Engineer: How does a binder grip a site that mixes polar backbone, which needs hydrogen bonds, with greasy methionine and leucine side chains? The target is a DUF306 domain-containing protein from Xanthomonadales: MTCLLVTAAMLCGCTTHAARDPAAAPAATSPEQSTPSNLEGTDWRFVDVAGTPVPAGVTATLHLRHGRASGKAGCNGYGASWEMSTDGRIRFGATMSTKMACLAPAGAMQVEHGVFEALRDATAVRRDGTSLVLLDAAGKPLAKLVAGDAP

The starting template is an 83-residue minibinder: QRIYRLYGILQRIQNYYFRRFQQTDDPREQRRIRQEAQRELRGKQRELRREVERLRREGDDPELYRIFKRALDEHPPNIEVVN

Modelled complex:
Amino acid sequence: MTCLLVTAAMLCGCTTHAARDPAAAPAATSPEQSTPSNLEGTDWRFVDVAGTPVPAGVTATLHLRHGRASGKAGCNGYGASWEMSTDGRIRFGATMSTKMACLAPAGAMQVEHGVFEALRDATAVRRDGTSLVLLDAAGKPLAKLVAGDAP
Amino acid sequence: QRIYRLYGILQRIQNYYFRRFQQTDDPREQRRIRQEAQRELRGKQRELRREVERLRREGDDPELYRIFKRALDEHPPNIEVVN
């Protein structure tokens, strides 16, 4: 006990702490190499599906959190898994949804159909700040979205 | 008027079960919630279909009959895989 204290080496290198040079700092959380680039925790609104603008009054959204995609597609809600590969491709899993006819507003069911087709066919994304485009394997736009702020 | 109220009730039942479905990641619980939802939706849907048939028989509003008949036949309420 006293010898360690006397080693005045304590002022010094602290190597003496001893022996404790624990292998790993607990802060060894590696940088995310496979973290989806900038889509985790984001919220989006669909503004175009299948080449058609989303009509006023129709709500369609996409929320991406912890491997889950969710939102509204017209009058129905939906959920699916999602992931991005290290090369930036995206994939959505099987989509679960409520299914009832949207009696109003006009165009809501067409938007719903376009959203589900976009989730089914998407293989890539293009992001430009507050804009997002879902693309199929041929690079064709399936949907255009804007960040969740609705002016 | 009664038919719109019944449709709204059906919608609320569906939305209630979907919220419960989304609150769990356990596949067994998800399956149980879907089965329970299906039972309740079928029950209320039968009531709504009786109202649709009443509209047909009375003939007072053929457009309303067509709207609801089509909605129920083509989009029966459920929670399901869509792709």

Analyst: Every structure and binding outcome here is a computed prediction, with no experimental measurement behind it.

Engineer: Binder Asn78 pairs backbone to backbone with target Lys99. What does N78R do?

Analyst: It is predicted to be neutral, so the template stays. Arginine keeps the backbone bond and also leans against Lys99, to no evident benefit.

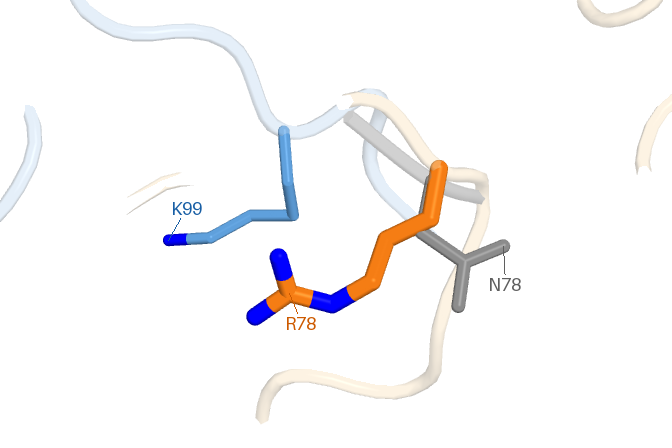
N78R beside target Lys99, with the old side chain gray, the new one orange and the target blue. The close-ups each come from a single predicted structure, whose polar contacts are dashed; a bond that most other predictions lack is treated as absent in the text.

Engineer: And Y7F? Tyr7, in the binder's first helix, touches target Met100 and Leu103 and hydrogen-bonds to the Ala101 backbone.

Analyst: The modelled interaction gets weaker. Phenylalanine keeps both nonpolar contacts but lacks the hydroxyl, so the lost Ala101 bond is the likely cost.

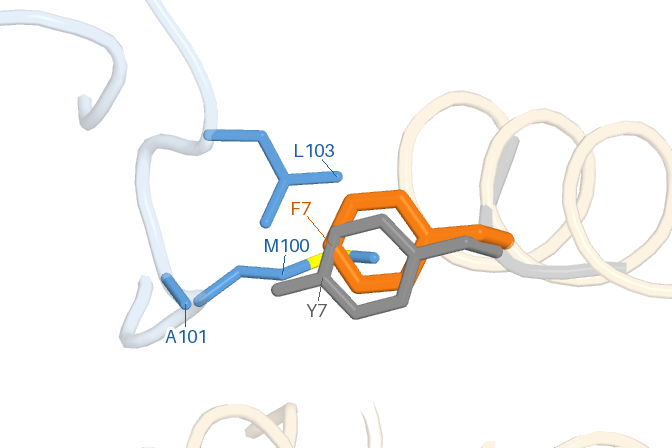
Y7F with target Met100, Ala101 and Leu103.

Engineer: H75N changes a binder loop histidine that rests against target Met100, Ala101 and Met109.

Analyst: That mutant comes out behind in the prediction. Asparagine retains Met100 and Ala101 but loses Met109, perhaps because it fills less space than the ring.

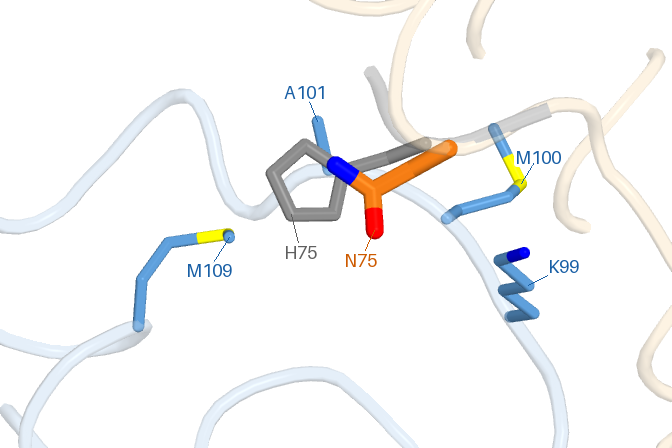
H75N with target Lys99, Met100, Ala101 and Met109.

Engineer: What about Q14Y? Binder Gln14, in the first helix, contacts target Thr98 and Met100 and bonds to the Lys99 backbone.

Analyst: The predicted effect is strongly negative. Tyrosine keeps those contacts and others appear, but binder Tyr7 and Gln22 lose their bonds to the target backbone. The bulky ring probably shifts how the helix sits.

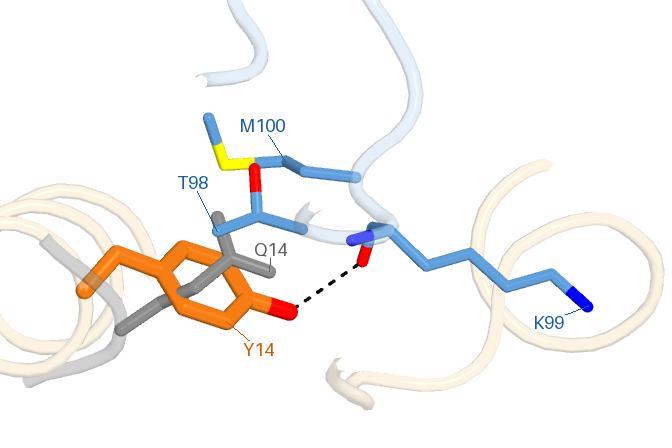
Q14Y with target Thr98, Lys99 and Met100, the old binder overlaid on the new pose.

Engineer: I79A shortens a binder strand residue that only grazes target Met96, Ser97 and Thr98.

Analyst: It is far less likely to bind, by the model, and no reliable bound arrangement emerges. Such light contacts don't explain that; isoleucine may support the binder's own structure.

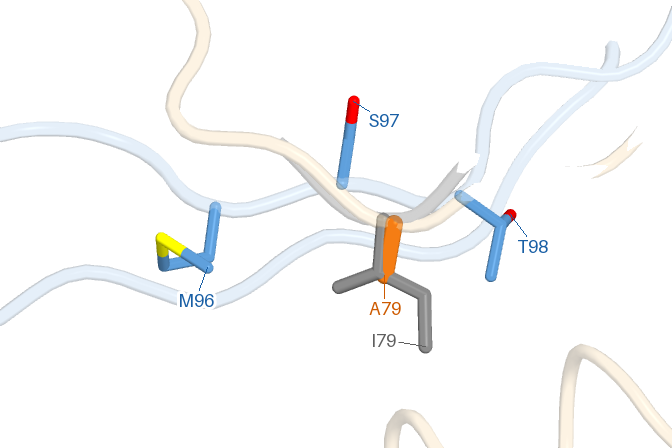
I79A with target Met96, Ser97 and Thr98.

Engineer: Phe68, in the binder's third helix, lies against target Leu103. How does F68E fare?

Analyst: It is predicted to be strongly deleterious, leaving the binder's placement uncertain. A carboxylate is probably a poor replacement for an aromatic ring beside leucine.

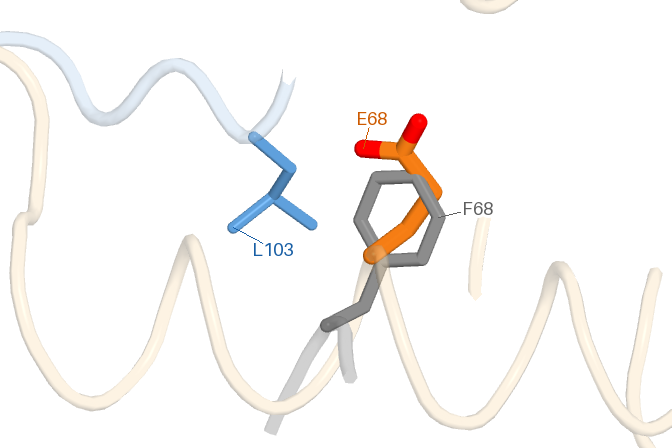
F68E with target Leu103.

Engineer: And F18L? In the binder's first helix, Phe18 spans target Gly77, Tyr78, Met96, Ser97 and Thr98.

Analyst: The predicted effect is negative. Leucine reaches all but Ser97, suggesting that a broad, flat ring covers these strands better.

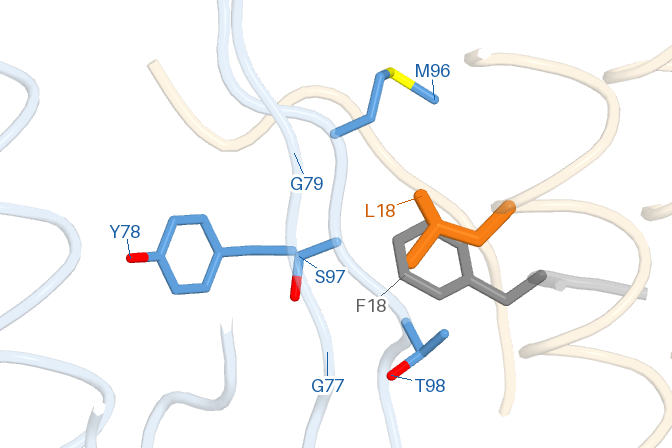
F18L with target Gly77, Tyr78, Met96, Ser97 and Thr98.

Engineer: A turn along, binder Gln22 bonds to the backbone of target Tyr78, while its own backbone bonds to target Arg68. What about Q22H?

Analyst: This mutant is less likely to bind, by the model. Histidine settles against target Gly79 and Met96 with neither hydrogen bond, and that packing apparently fails to compensate.

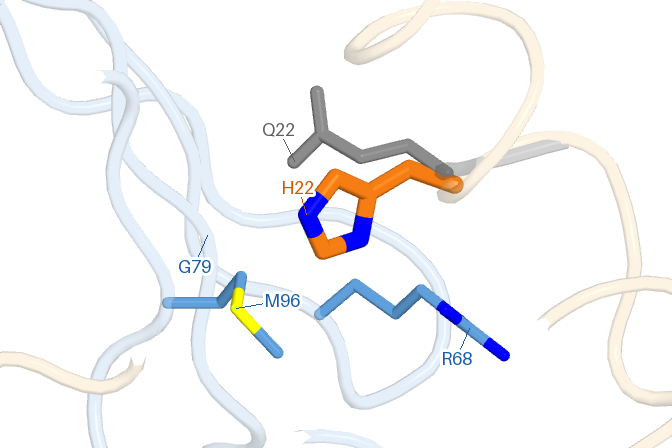
Q22H with target Arg68, Gly79 and Met96, the old binder overlaid on the new pose.

Engineer: H75Q puts a longer amide where the histidine meets target Met100, Ala101 and Met109.

Analyst: The modelled interaction weakens. Glutamine keeps Met100 and Ala101 and adds target Lys99, but misses Met109. Both amides lose that contact, which suggests it matters.

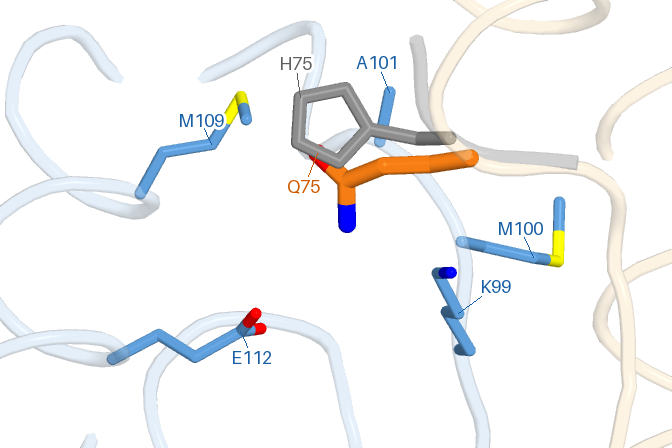
H75Q with target Lys99, Met100, Ala101 and Met109.

Engineer: Leu10, in the binder's first helix, touches target Met100. What happens with L10W?

Analyst: It comes out far behind in the prediction, without a dependable docked structure. The indole may be too large for the space around Met100.

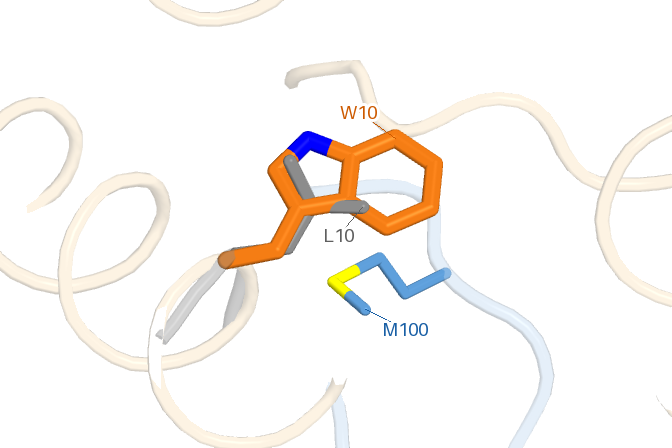
L10W with target Met100, the mutant overlaid on the template's pose.

Engineer: E80K reverses a charge on the binder strand. Glu80 pairs backbones with target Ser97 and rests against target Lys99.

Analyst: The swap is predicted to be highly deleterious. Both contacts persist, so they don't explain it, though repulsion between the neighboring lysines might.

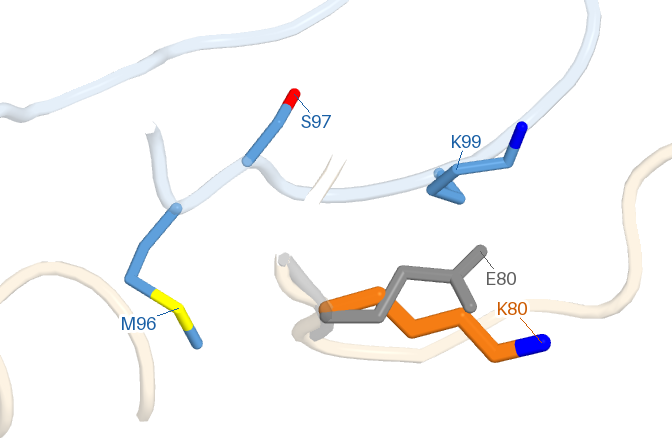
E80K with target Met96, Ser97 and Lys99.

Engineer: Next door, binder Val81 touches target Met96. What does V81P do?

Analyst: The predicted effect is positive, and this mutant becomes the template. Proline touches the same methionine, so contacts offer no explanation. Its ring may hold the backbone in a shape suited to the target.

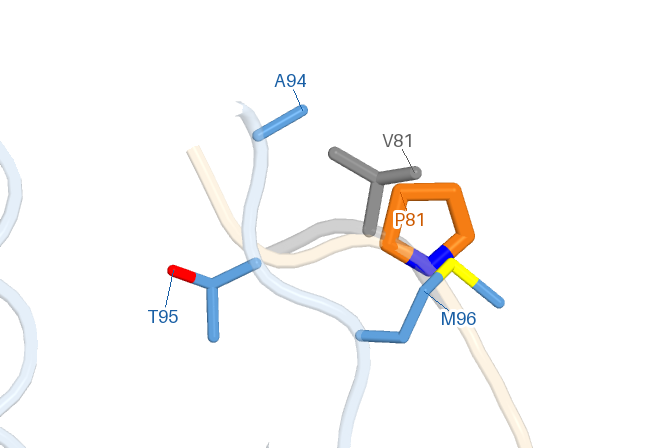
V81P with target Ala94, Thr95 and Met96.

Engineer: And I67Q? Ile67, in the binder's third helix, only brushes target Leu103.

Analyst: It comes out ahead in the prediction and joins V81P in the template. Glutamine makes fuller contact with Leu103, possibly because its unbranched side chain reaches farther.

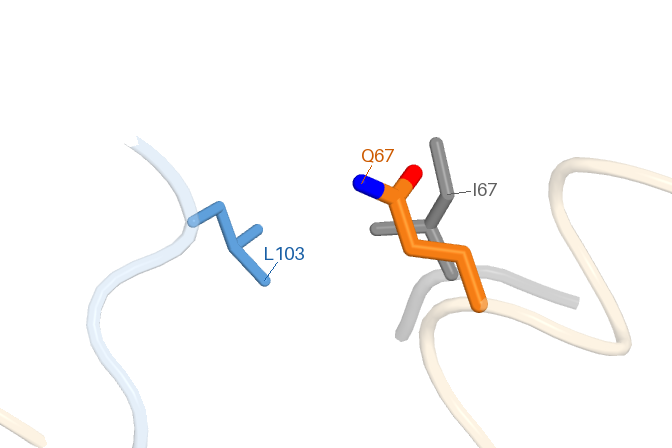
I67Q with target Leu103.

Engineer: What does N78R do on this template, where Asn78 still pairs backbones with target Lys99?

Analyst: The modelled interaction gets much weaker. As before, arginine keeps the bond and leans on Lys99, so its contacts don't account for the difference. A swap predicted to be neutral in one background can be costly in another.

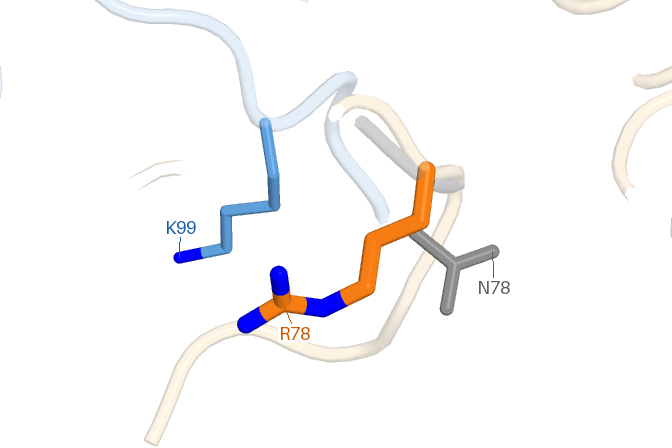
N78R with target Lys99.

Engineer: Y7E replaces the tyrosine that touches target Met100 and Leu103 and bonds to the Ala101 backbone.

Analyst: By the model, that mutant is much less likely to bind. Glutamate contacts target Met100 and Cys102 and bonds to the Leu103 backbone instead, while binder Gln14 and His75 lose their packing against Met100. Together with Y7F, this suggests that both ring and hydroxyl contribute.

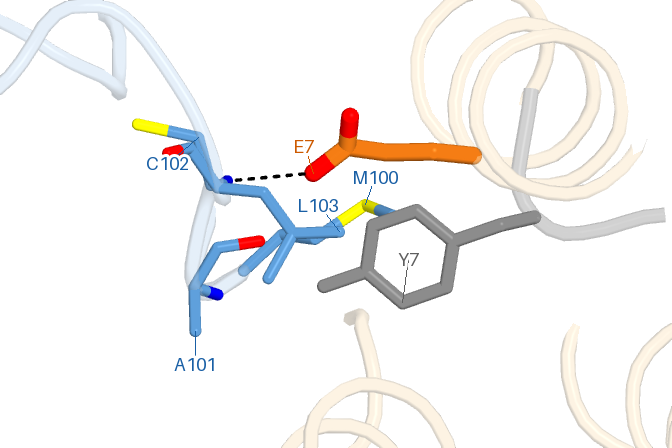
Y7E with target Met100, Ala101, Cys102 and Leu103.

Engineer: And I79T, at the isoleucine that skims target Met96, Ser97 and Thr98?

Analyst: The predicted effect is strongly negative, and the binder has no trustworthy placement. Threonine is branched like isoleucine but smaller and polar. Since alanine fares similarly, nonpolar bulk seems to be what counts.

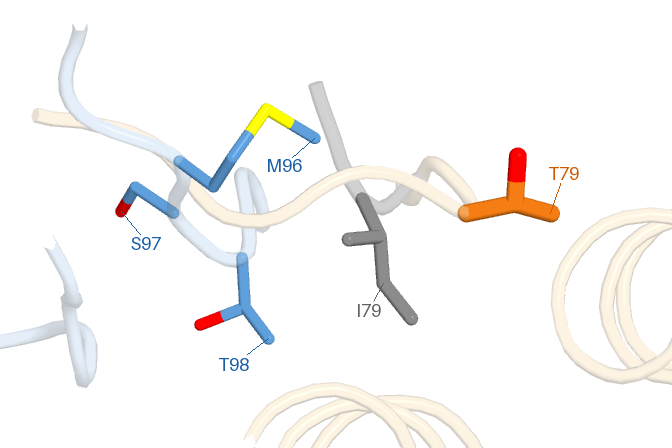
I79T with target Met96, Ser97 and Thr98, the mutant overlaid on the template's pose.

Engineer: E80G removes the side chain from Glu80, which touches target Lys99 and shares a backbone bond with target Ser97.

Analyst: It is predicted to be beneficial and enters the template. Glycine keeps the Ser97 bond and gives up the Lys99 contact, while the backbone of binder Pro81 gains a bond to Lys99. Glycine's flexibility may let the strand settle beside the proline. The acid seems dispensable here, so E80K may suffer mainly from its added positive charge.

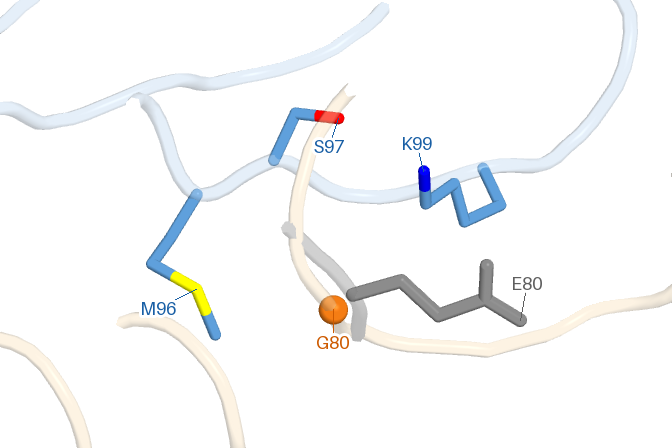
E80G with target Met96, Ser97 and Lys99.

Engineer: Which design is best overall?

Analyst: V81P/I67Q/E80G comes out far ahead of the start in the prediction, with a confidently modelled interface: QRIYRLYGILQRIQNYYFRRFQQTDDPREQRRIRQEAQRELRGKQRELRREVERLRREGDDPELYRQFKRALDEHPPNIGPVN

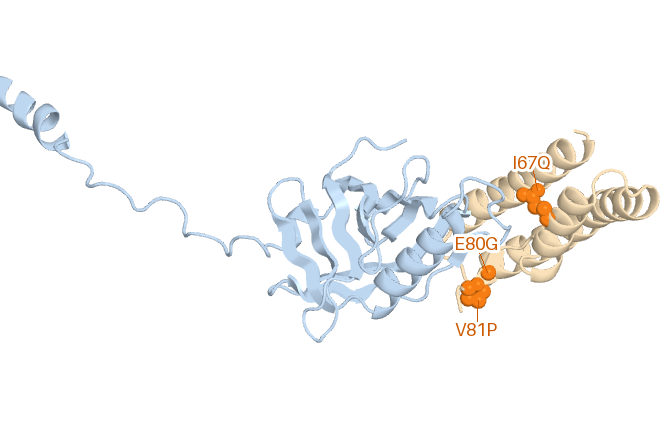
The final complex, with the target pale blue, the binder pale orange and the changes V81P/I67Q/E80G as orange spheres.

Engineer: So what does this target want from a binder?

Analyst: The predictions favor close nonpolar packing combined with hydrogen bonds to the target backbone. Binder Tyr7, Leu10, Gln11, Gln14, His75 and Pro77 surround target Met100, with the histidine ring also reaching target Met109. Binder Phe18 spreads its ring across the target strands, joining Phe21 and Arg34 at target Met96, while binder Gln67 and Phe68 cover target Leu103. The Tyr7 hydroxyl and the Gln14 and Gln22 amides tie the first helix to the target backbone.

Binder positions 78, 80 and 82 pair backbones with target Lys99, Ser97 and Thr95. Along that stretch, the predictions prefer asparagine at 78, a bulky nonpolar isoleucine at 79, glycine at 80 and proline at 81. They disfavor large aromatics at binder positions 10 and 14, glutamate at 7 and 68, lysine at 80 and, once Pro81 and Gln67 are present, arginine at 78.